Designing a minibinder against a bacterial cyclase domain

A lone histidine stands out on one helix of the target site, flanked by aliphatic side chains and arginines, with strands and a short loop nearby. The target is a bacterial adenylate/guanylate cyclase domain-containing protein, and the binder is an 83-residue minibinder with three helices.

Target sequence: MRITGTTGDLIAPTTGRVFAPCADPPSPPQIERRRLCVLIADVAGFSRQVELDDLATVLRLHELRRRLILPTMHAHRGWIASSAGDATLMAFPRSTDAVNCAVALQRALNSTRAGAAVDGDLRLHMGICAGESIAVDGDLYGHPLNIAARLQALAEPGDVYLSDGVVAEVGDVAGVRFEALGRCELRNITQPVHVYRIARGSLEG

Starting binder: LRERMRAVMTDQLEQFRNFGGAGFSEELRELEKIYEEFLEVFEKSDDNSSDDEKNLEKLKKIFRKFMGKAEKFNRKFRERFYQ

A model of the two together, with the target as the first chain:
Amino acid sequence: MRITGTTGDLIAPTTGRVFAPCADPPSPPQIERRRLCVLIADVAGFSRQVELDDLATVLRLHELRRRLILPTMHAHRGWIASSAGDATLMAFPRSTDAVNCAVALQRALNSTRAGAAVDGDLRLHMGICAGESIAVDGDLYGHPLNIAARLQALAEPGDVYLSDGVVAEVGDVAGVRFEALGRCELRNITQPVHVYRIARGSLEG
Amino acid sequence: LRERMRAVMTDQLEQFRNFGGAGFSEELRELEKIYEEFLEVFEKSDDNSSDDEKNLEKLKKIFRKFMGKAEKFNRKFRERFYQ
């Protein structure tokens, strides 16, 4: 039996793509435990803004993610851990990567507030926590996500809240100061968490 | 505006395709069907329609339907993997 010419073309000239069919049995999900730093960023007052004009609000959030959040995350070696809802859940290999990303995002929004009308008064509040996490096909799960989500919910618009473990791992970062906020009891977290924020002067710039 | 809605839907579909191996193929197919409905109206909004405002309102309605379904699927995805 001829293999060449008779078995068909291996090149798809006009579509520009030779697709490879998936193997019949799907691969099992990739599950691994990794120590990661999680950054959760959420738009302050998003539900109320959606109530006023749902289409415009959704489009502005999408543009904020495309133009600012995703490029900044990638520049700091981060990836999307989950894209559910209005929050952006990001993972980073190191706590310094996550902190530098959060600082860059807040600084960009503070500068844009002075000059850019496209984003309006969109402000982010953020939470950062590091720890062992479970990755399932690239999606991230675990205790650090829960803590980061609670910290993000506590943070004021424009602020970044962090667990003490993140602060200890980061140490000194040029132009960044941390302020202790004390022990906080977090919903569904058994032990109180020692919470810090990035000093607001560190985000002005 | 119309192109911005299309871009959001396209990005959302690409995101869900990356998660398709997690057993959400039917949810993805539902979103793709709504997107095809959007594209039909989107491509017809040339001179064969005498009411550009009516076509825009159709596009907005389909877009809201898509985003509502996408949010439901995001919630189902979280519940499956965050338990």

All structures and binding effects described here are computed, and none is measured at the bench. Each round makes its replacements on the best design so far and is compared with it.

Round 1. In the binder's first helix, arginine 4 goes to valine and aspartate 11 to glutamate. The starting design has no reliable placement on the target, so its residues have no known partners. The predicted effect is negative. The variant is also unplaced, leaving no contacts to explain the loss.

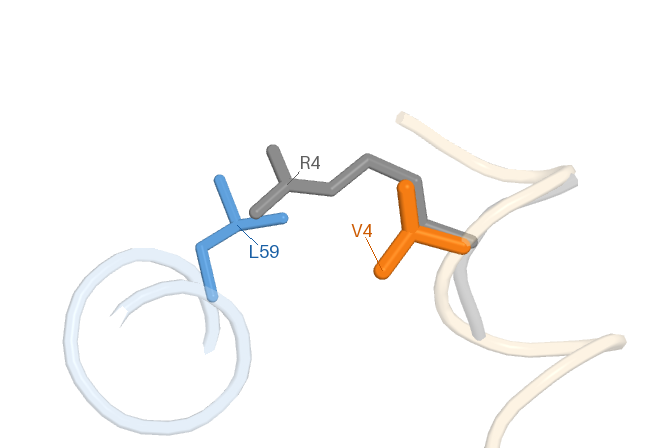
Arginine 4 to valine near target Leu59, with the old side chain in gray, the new one in orange and the target in blue. Dashes in these pictures mark polar contacts in a single prediction; the discussion ignores those that don't recur across predictions.

Round 2. Aspartate 11 changes to asparagine and glutamine 15 to lysine, both in the first helix. The pair is expected to hurt. It makes the helix more positive, which may suit an arginine-bearing site poorly, though no dependable pose supports that inference.

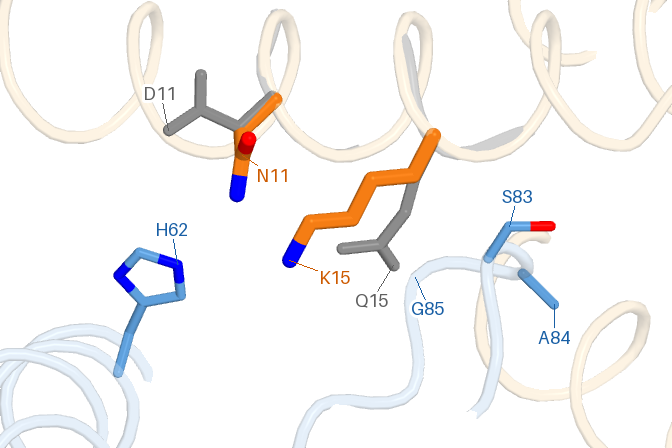
Aspartate 11 to asparagine and glutamine 15 to lysine, with target His62, Ser83, Ala84 and Gly85.

Round 3. Arginine 4 becomes asparagine, and arginine 78, in the third helix, becomes valine. This is predicted to be damaging, and the binder's position stays uncertain. Both new residues favor helices less than arginine does, a possible cost whatever they face.

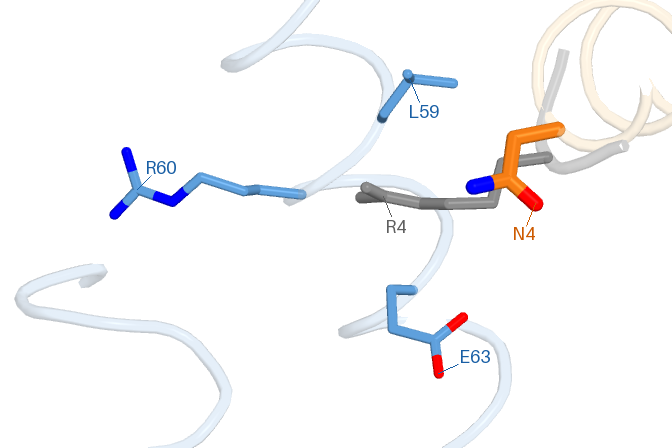
Arginine 4 to asparagine, with target Leu59, Arg60 and Glu63.

Round 4. The same two positions change, arginine 4 to glutamine and arginine 78 to lysine. The replacements are predicted to be tolerated, with about the same result as the start. In this model binder Gln4 rests against target Leu59, and binder Lys78 grazes target Asp86. These longer, helix-friendly side chains may be gentler substitutes than those of round 3, but they are not carried forward.

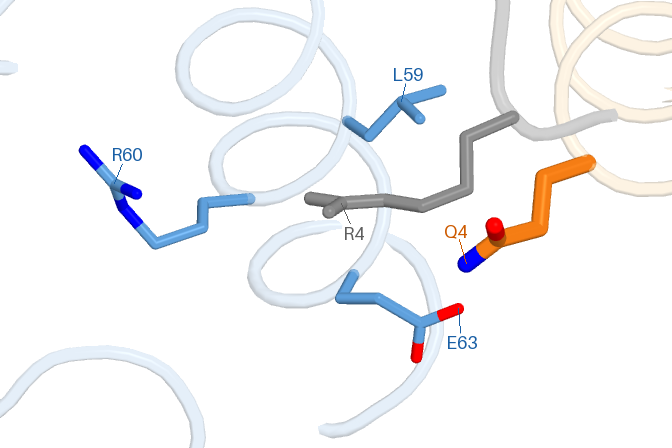
Arginine 4 to glutamine, with target Leu59, Arg60 and Glu63.

Round 5. Within the third helix, arginine 64 goes to lysine and phenylalanine 77 to isoleucine. The predicted effect is negative, although the charge at one position and the hydrophobic character at the other are preserved. Without a trustworthy pose, neither can be singled out.

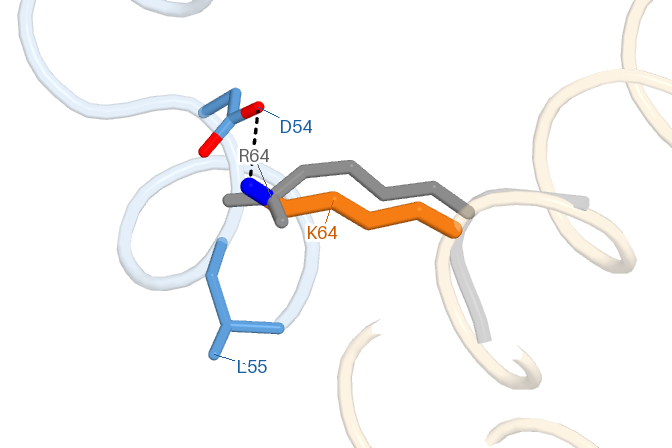
Arginine 64 to lysine, with target Asp54 and Leu55.

Round 6. Aspartate 11 to asparagine is now combined with two third-helix replacements, asparagine 74 to histidine and phenylalanine 77 to tryptophan. Together they are expected to hurt. The variant loses a charge and gains bulk, but its placement is too uncertain to show which matters.

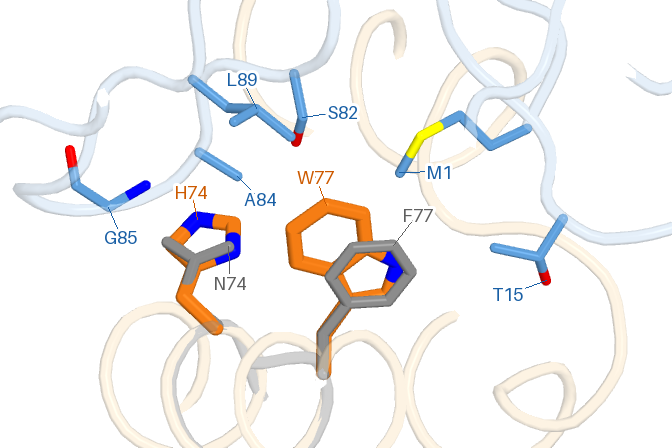
Asparagine 74 to histidine and phenylalanine 77 to tryptophan, with target residues including Ser82, Ala84, Gly85 and Leu89.

Round 7. Two neighbors in the third helix change, phenylalanine 63 to methionine and arginine 64 to tyrosine. Moving the aromatic ring along by one position and dropping the charge is predicted to be damaging. No credible interface emerges to say why.

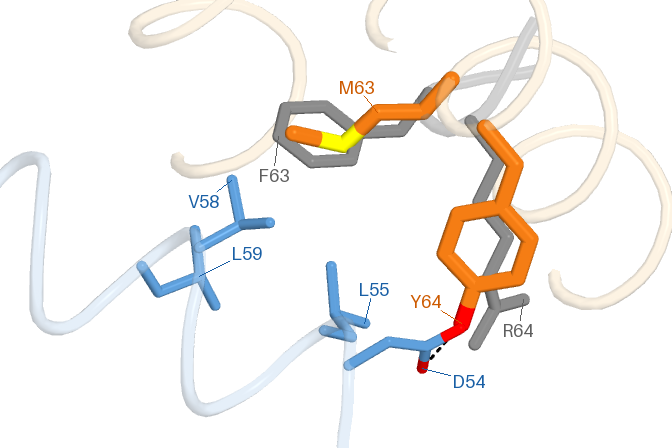
Phenylalanine 63 to methionine and arginine 64 to tyrosine, with target Asp54, Leu55, Val58 and Leu59.

Round 8. Glutamine 15 becomes leucine and arginine 64 becomes glutamine. The predicted effect is negative, and the binder remains unplaced. Position 15 loses its ability to make side-chain hydrogen bonds and position 64 its charge, so either could be responsible.

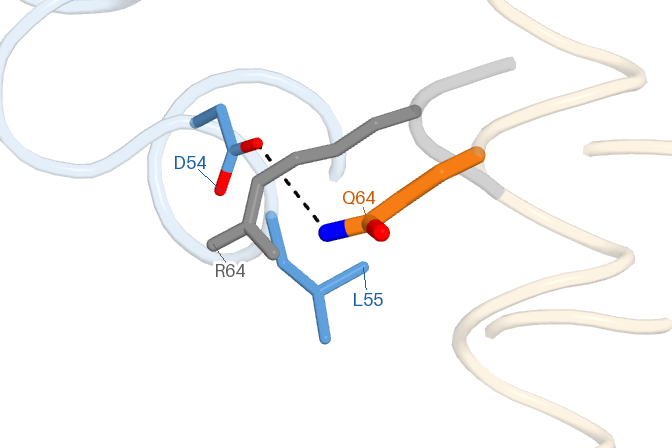
Arginine 64 to glutamine, with target Asp54 and Leu55.

Round 9. In the third helix, glutamate 71 goes to alanine and tyrosine 82 to serine. Predicted binding is essentially unchanged, and the starting design stays. Since neither version docks convincingly, this says little about the worth of these side chains in a formed interface.

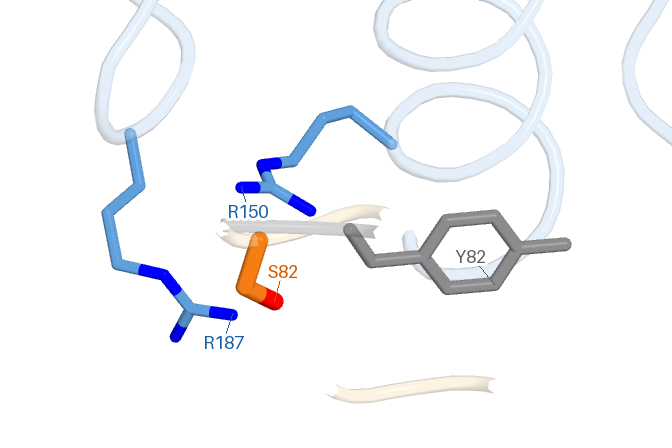
Tyrosine 82 to serine, with target Arg150 and Arg187.

Round 10. Methionine 5 changes to serine and alanine 7 to serine, both in the first helix. The two serines are expected to hurt. They may weaken the helix and remove useful nonpolar surface, but there is no firm pose against which to check this.

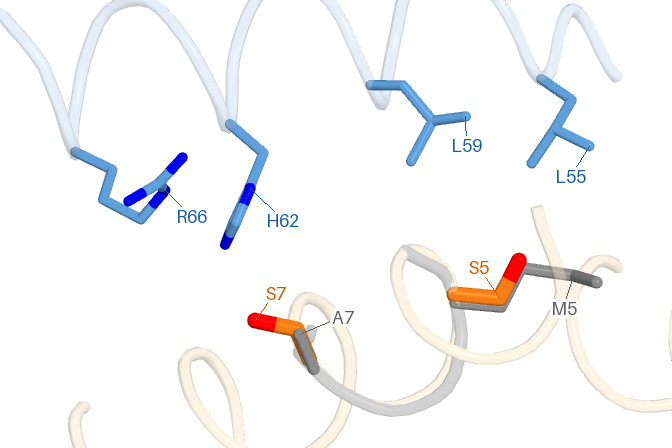
Methionine 5 to serine and alanine 7 to serine, with target Leu55, Leu59, His62 and Arg66.

Round 11. Arginine 4 goes to tryptophan, along with arginine 64 to glutamine. This combination is predicted to be damaging and yields no reliable contacts. Every variant lacking binder Arg64 has fared worse, though always with a second replacement present.

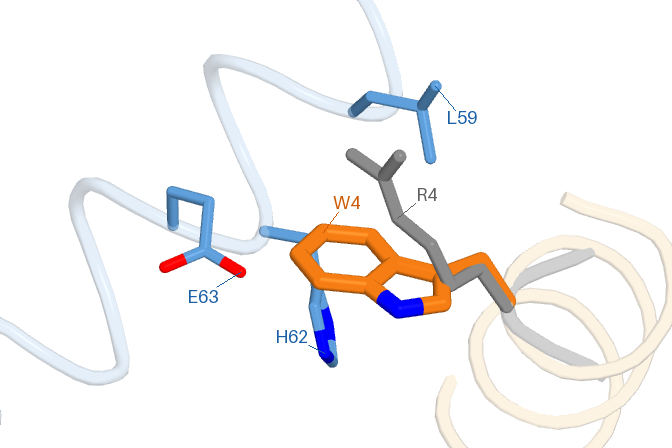
Arginine 4 to tryptophan, with target Leu59, His62 and Glu63.

Round 12. Methionine 5 becomes lysine, and lysine 60, in the third helix, becomes arginine. The predicted effect is negative, with the placement still unresolved. As in round 10, position 5 loses a hydrophobic residue, which is a plausible but unproven cause.

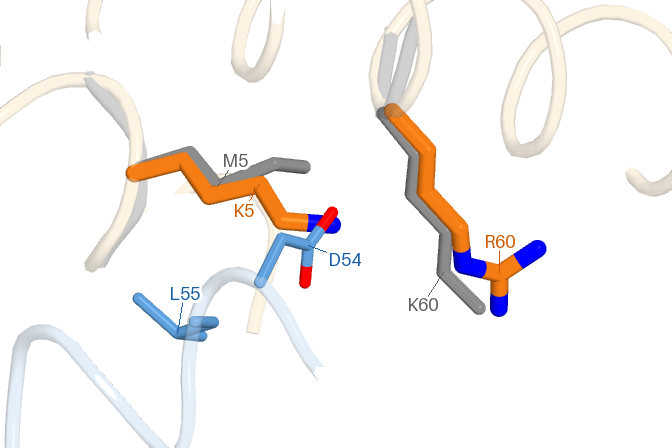
Methionine 5 to lysine and lysine 60 to arginine, with target Asp54 and Leu55.

Round 13. Phenylalanine 24, in the loop after the first helix, goes to alanine, and phenylalanine 81, in the third helix, goes to methionine. Neither old ring has a known partner. The pair is predicted to be advantageous and becomes the best design so far. The binder now has a defined pose, with its Met81 against target Ser82, Leu140 and Tyr141, while its Ala24 makes no lasting contact. Flexible methionine may fit the strand surface better than a rigid ring, though the loop replacement could contribute indirectly.

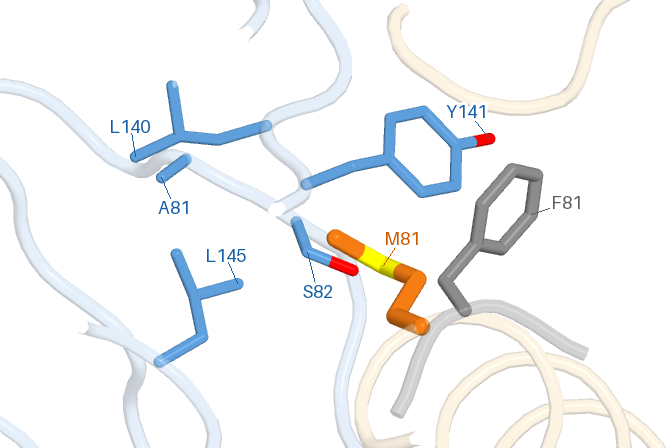
Phenylalanine 81 to methionine, with target Ala81, Ser82, Leu140, Tyr141 and Leu145.

Round 14. Methionine 5 goes to leucine and arginine 78 to lysine. Binder Met5 lies against target Leu55, while binder Arg78 contacts target Ala84 and forms a salt bridge with Asp86. The predicted effect is positive, and both replacements are kept. Binder Lys78 retains those partners and adds a salt bridge to target Asp42, whereas binder Leu5 only brushes target Leu55 and Leu59. Lysine's compact charged tip may fit better between the aspartates, but its share of the gain is not isolated.

Other contacts shift too. Binder Arg64 meets target Leu55, and binder Tyr82 gains a backbone hydrogen bond with target Arg150. Salt bridges from binder Arg4 to target Glu63 and from binder Asp11 to target Arg66 disappear, and binder Met81 leaves target Leu140.

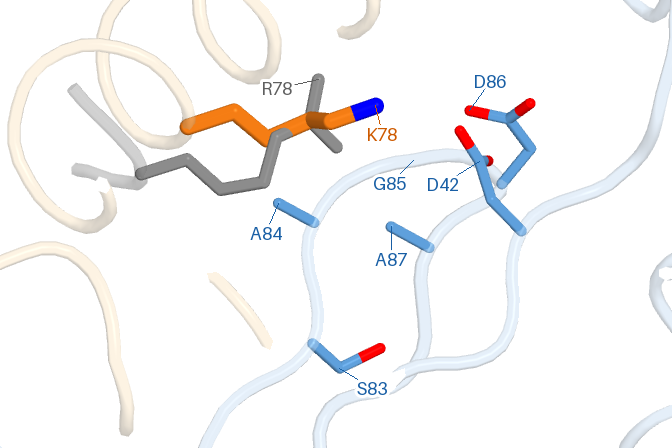
Arginine 78 to lysine, with target Asp42, Ala84, Asp86 and their neighbors.

Round 15. In the third helix, lysine 58 becomes glutamate and phenylalanine 77 becomes isoleucine. Neither old residue touches the target consistently. The replacements are expected to help and are carried forward. Binder Ile77 now sits on target Ala84, suggesting that a compact aliphatic group suits this small side chain, while binder Glu58 has no target partner and could act through overall charge. The same isoleucine belonged to a losing pair in round 5, so its value may depend on the accompanying replacement or on an established pose.

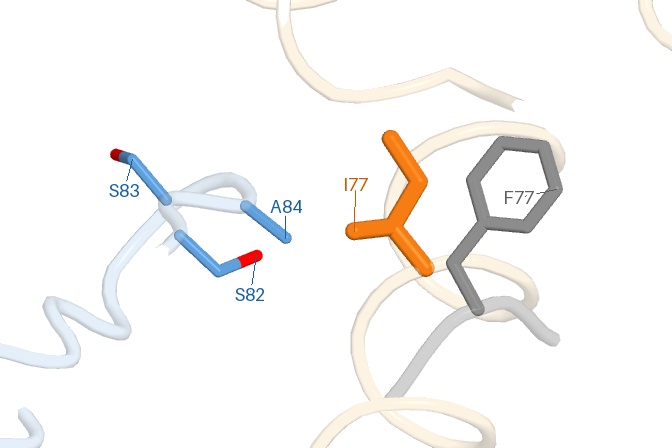
Phenylalanine 77 to isoleucine, with target Ser82, Ser83 and Ala84.

Round 16. Arginine 4 goes to isoleucine, leucine 5 to valine and lysine 60 to tryptophan. Binder Arg4 leans on target Leu59, binder Leu5 lightly meets target Leu55 and Leu59, and binder Lys60 lies against target Leu55. The predicted effect is strongly negative, and the variant is dropped. The binder loses its defined pose altogether. Two adjacent beta-branched residues may strain the first helix, or tryptophan may crowd target Leu55; this round cannot separate the possibilities.

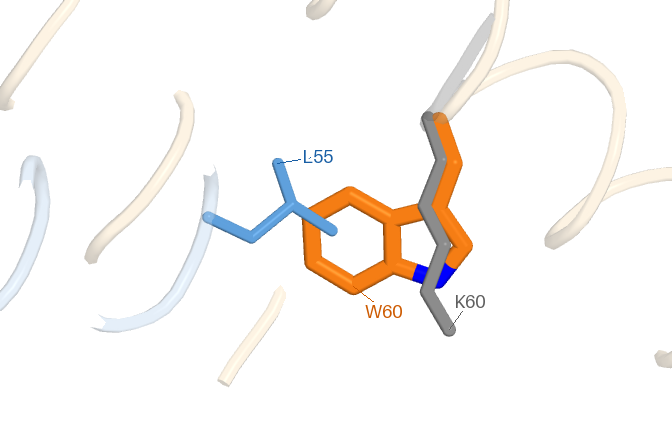
Lysine 60 to tryptophan, with target Leu55.

Round 17. Glutamine 15 changes to aspartate, serine 25 in the second helix to alanine, and glutamate 71 to alanine. Binder Gln15 touches and hydrogen-bonds to target Ser83, and the other two have no steady partners. The set is predicted to be advantageous and is kept. Binder Asp15 preserves the hydrogen bond and adds a salt bridge to target Arg65, while neither alanine engages the target. Charge pairing is a likely reason, consistent with the losing variants that carried lysine or leucine here, although the alanines may also help by stabilizing their helices.

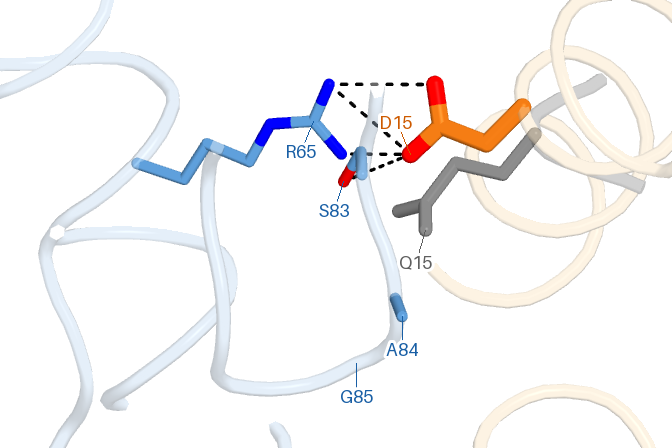
Glutamine 15 to aspartate, with target Arg65, Ser83, Ala84 and Gly85.

The best design overall comes from round 17 and also carries the replacements of rounds 13, 14 and 15. Its predicted binding is far better than that of the start, and its interface is modelled with confidence.

Final binder: LRERLRAVMTDQLEDFRNFGGAGAAEELRELEKIYEEFLEVFEKSDDNSSDDEKNLEELKKIFRKFMGKAAKFNRKIKERMYQ

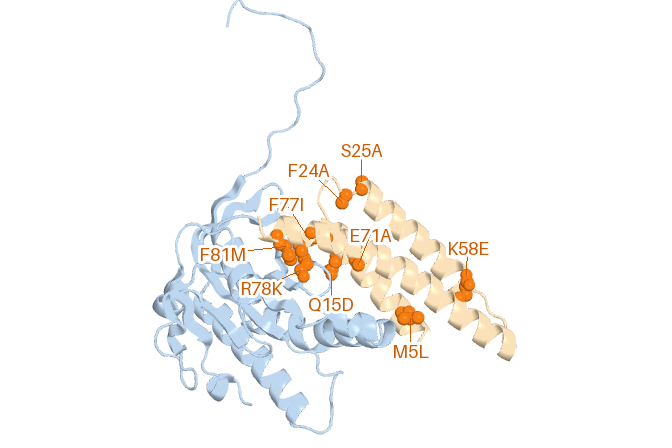
The whole final complex, with the target in pale blue, the binder in pale orange and the side chains that differ from the start as orange spheres.

The predictions favor a binder that covers the target's nonpolar surfaces and pairs with the charges around them, here using its first and third helices. On the target's helical side, Leu55, Val58 and Leu59 take hydrophobic residues or long side chains with aliphatic stems: binder Phe63, Met67 and Val8, with Arg4, Lys60 and Arg64. Along the strands, binder Phe19 covers target Ile80 through Ser83, and binder Tyr82 meets target Ile40 and Ala149. The better designs use aliphatic residues at binder positions 77 and 81, with isoleucine on target Ala84 and methionine on target Ser82 and Leu89.

Acidic residues are favored at binder positions 11 and 15. Binder Asp11 hydrogen-bonds to target His62, the site's lone histidine, and pairs again with Arg66 in the final model, while binder Asp15 engages target Arg65 and Ser83. Basic residues suit binder position 64, where arginine pairs with target Asp54, and position 78, where lysine bridges target Asp42 and Asp86. Binder Asn74 hydrogen-bonds to the backbone of target Gly85, and the backbone of binder Gln83 to target Asn146.

The predictions lean against replacing binder Asp11 or Arg64, placing lysine or leucine at position 15, or making position 5 polar. They are least favorable to beta-branched residues at positions 4 and 5 combined with tryptophan at 60. Because every round changes several residues, these preferences are inferences from combinations.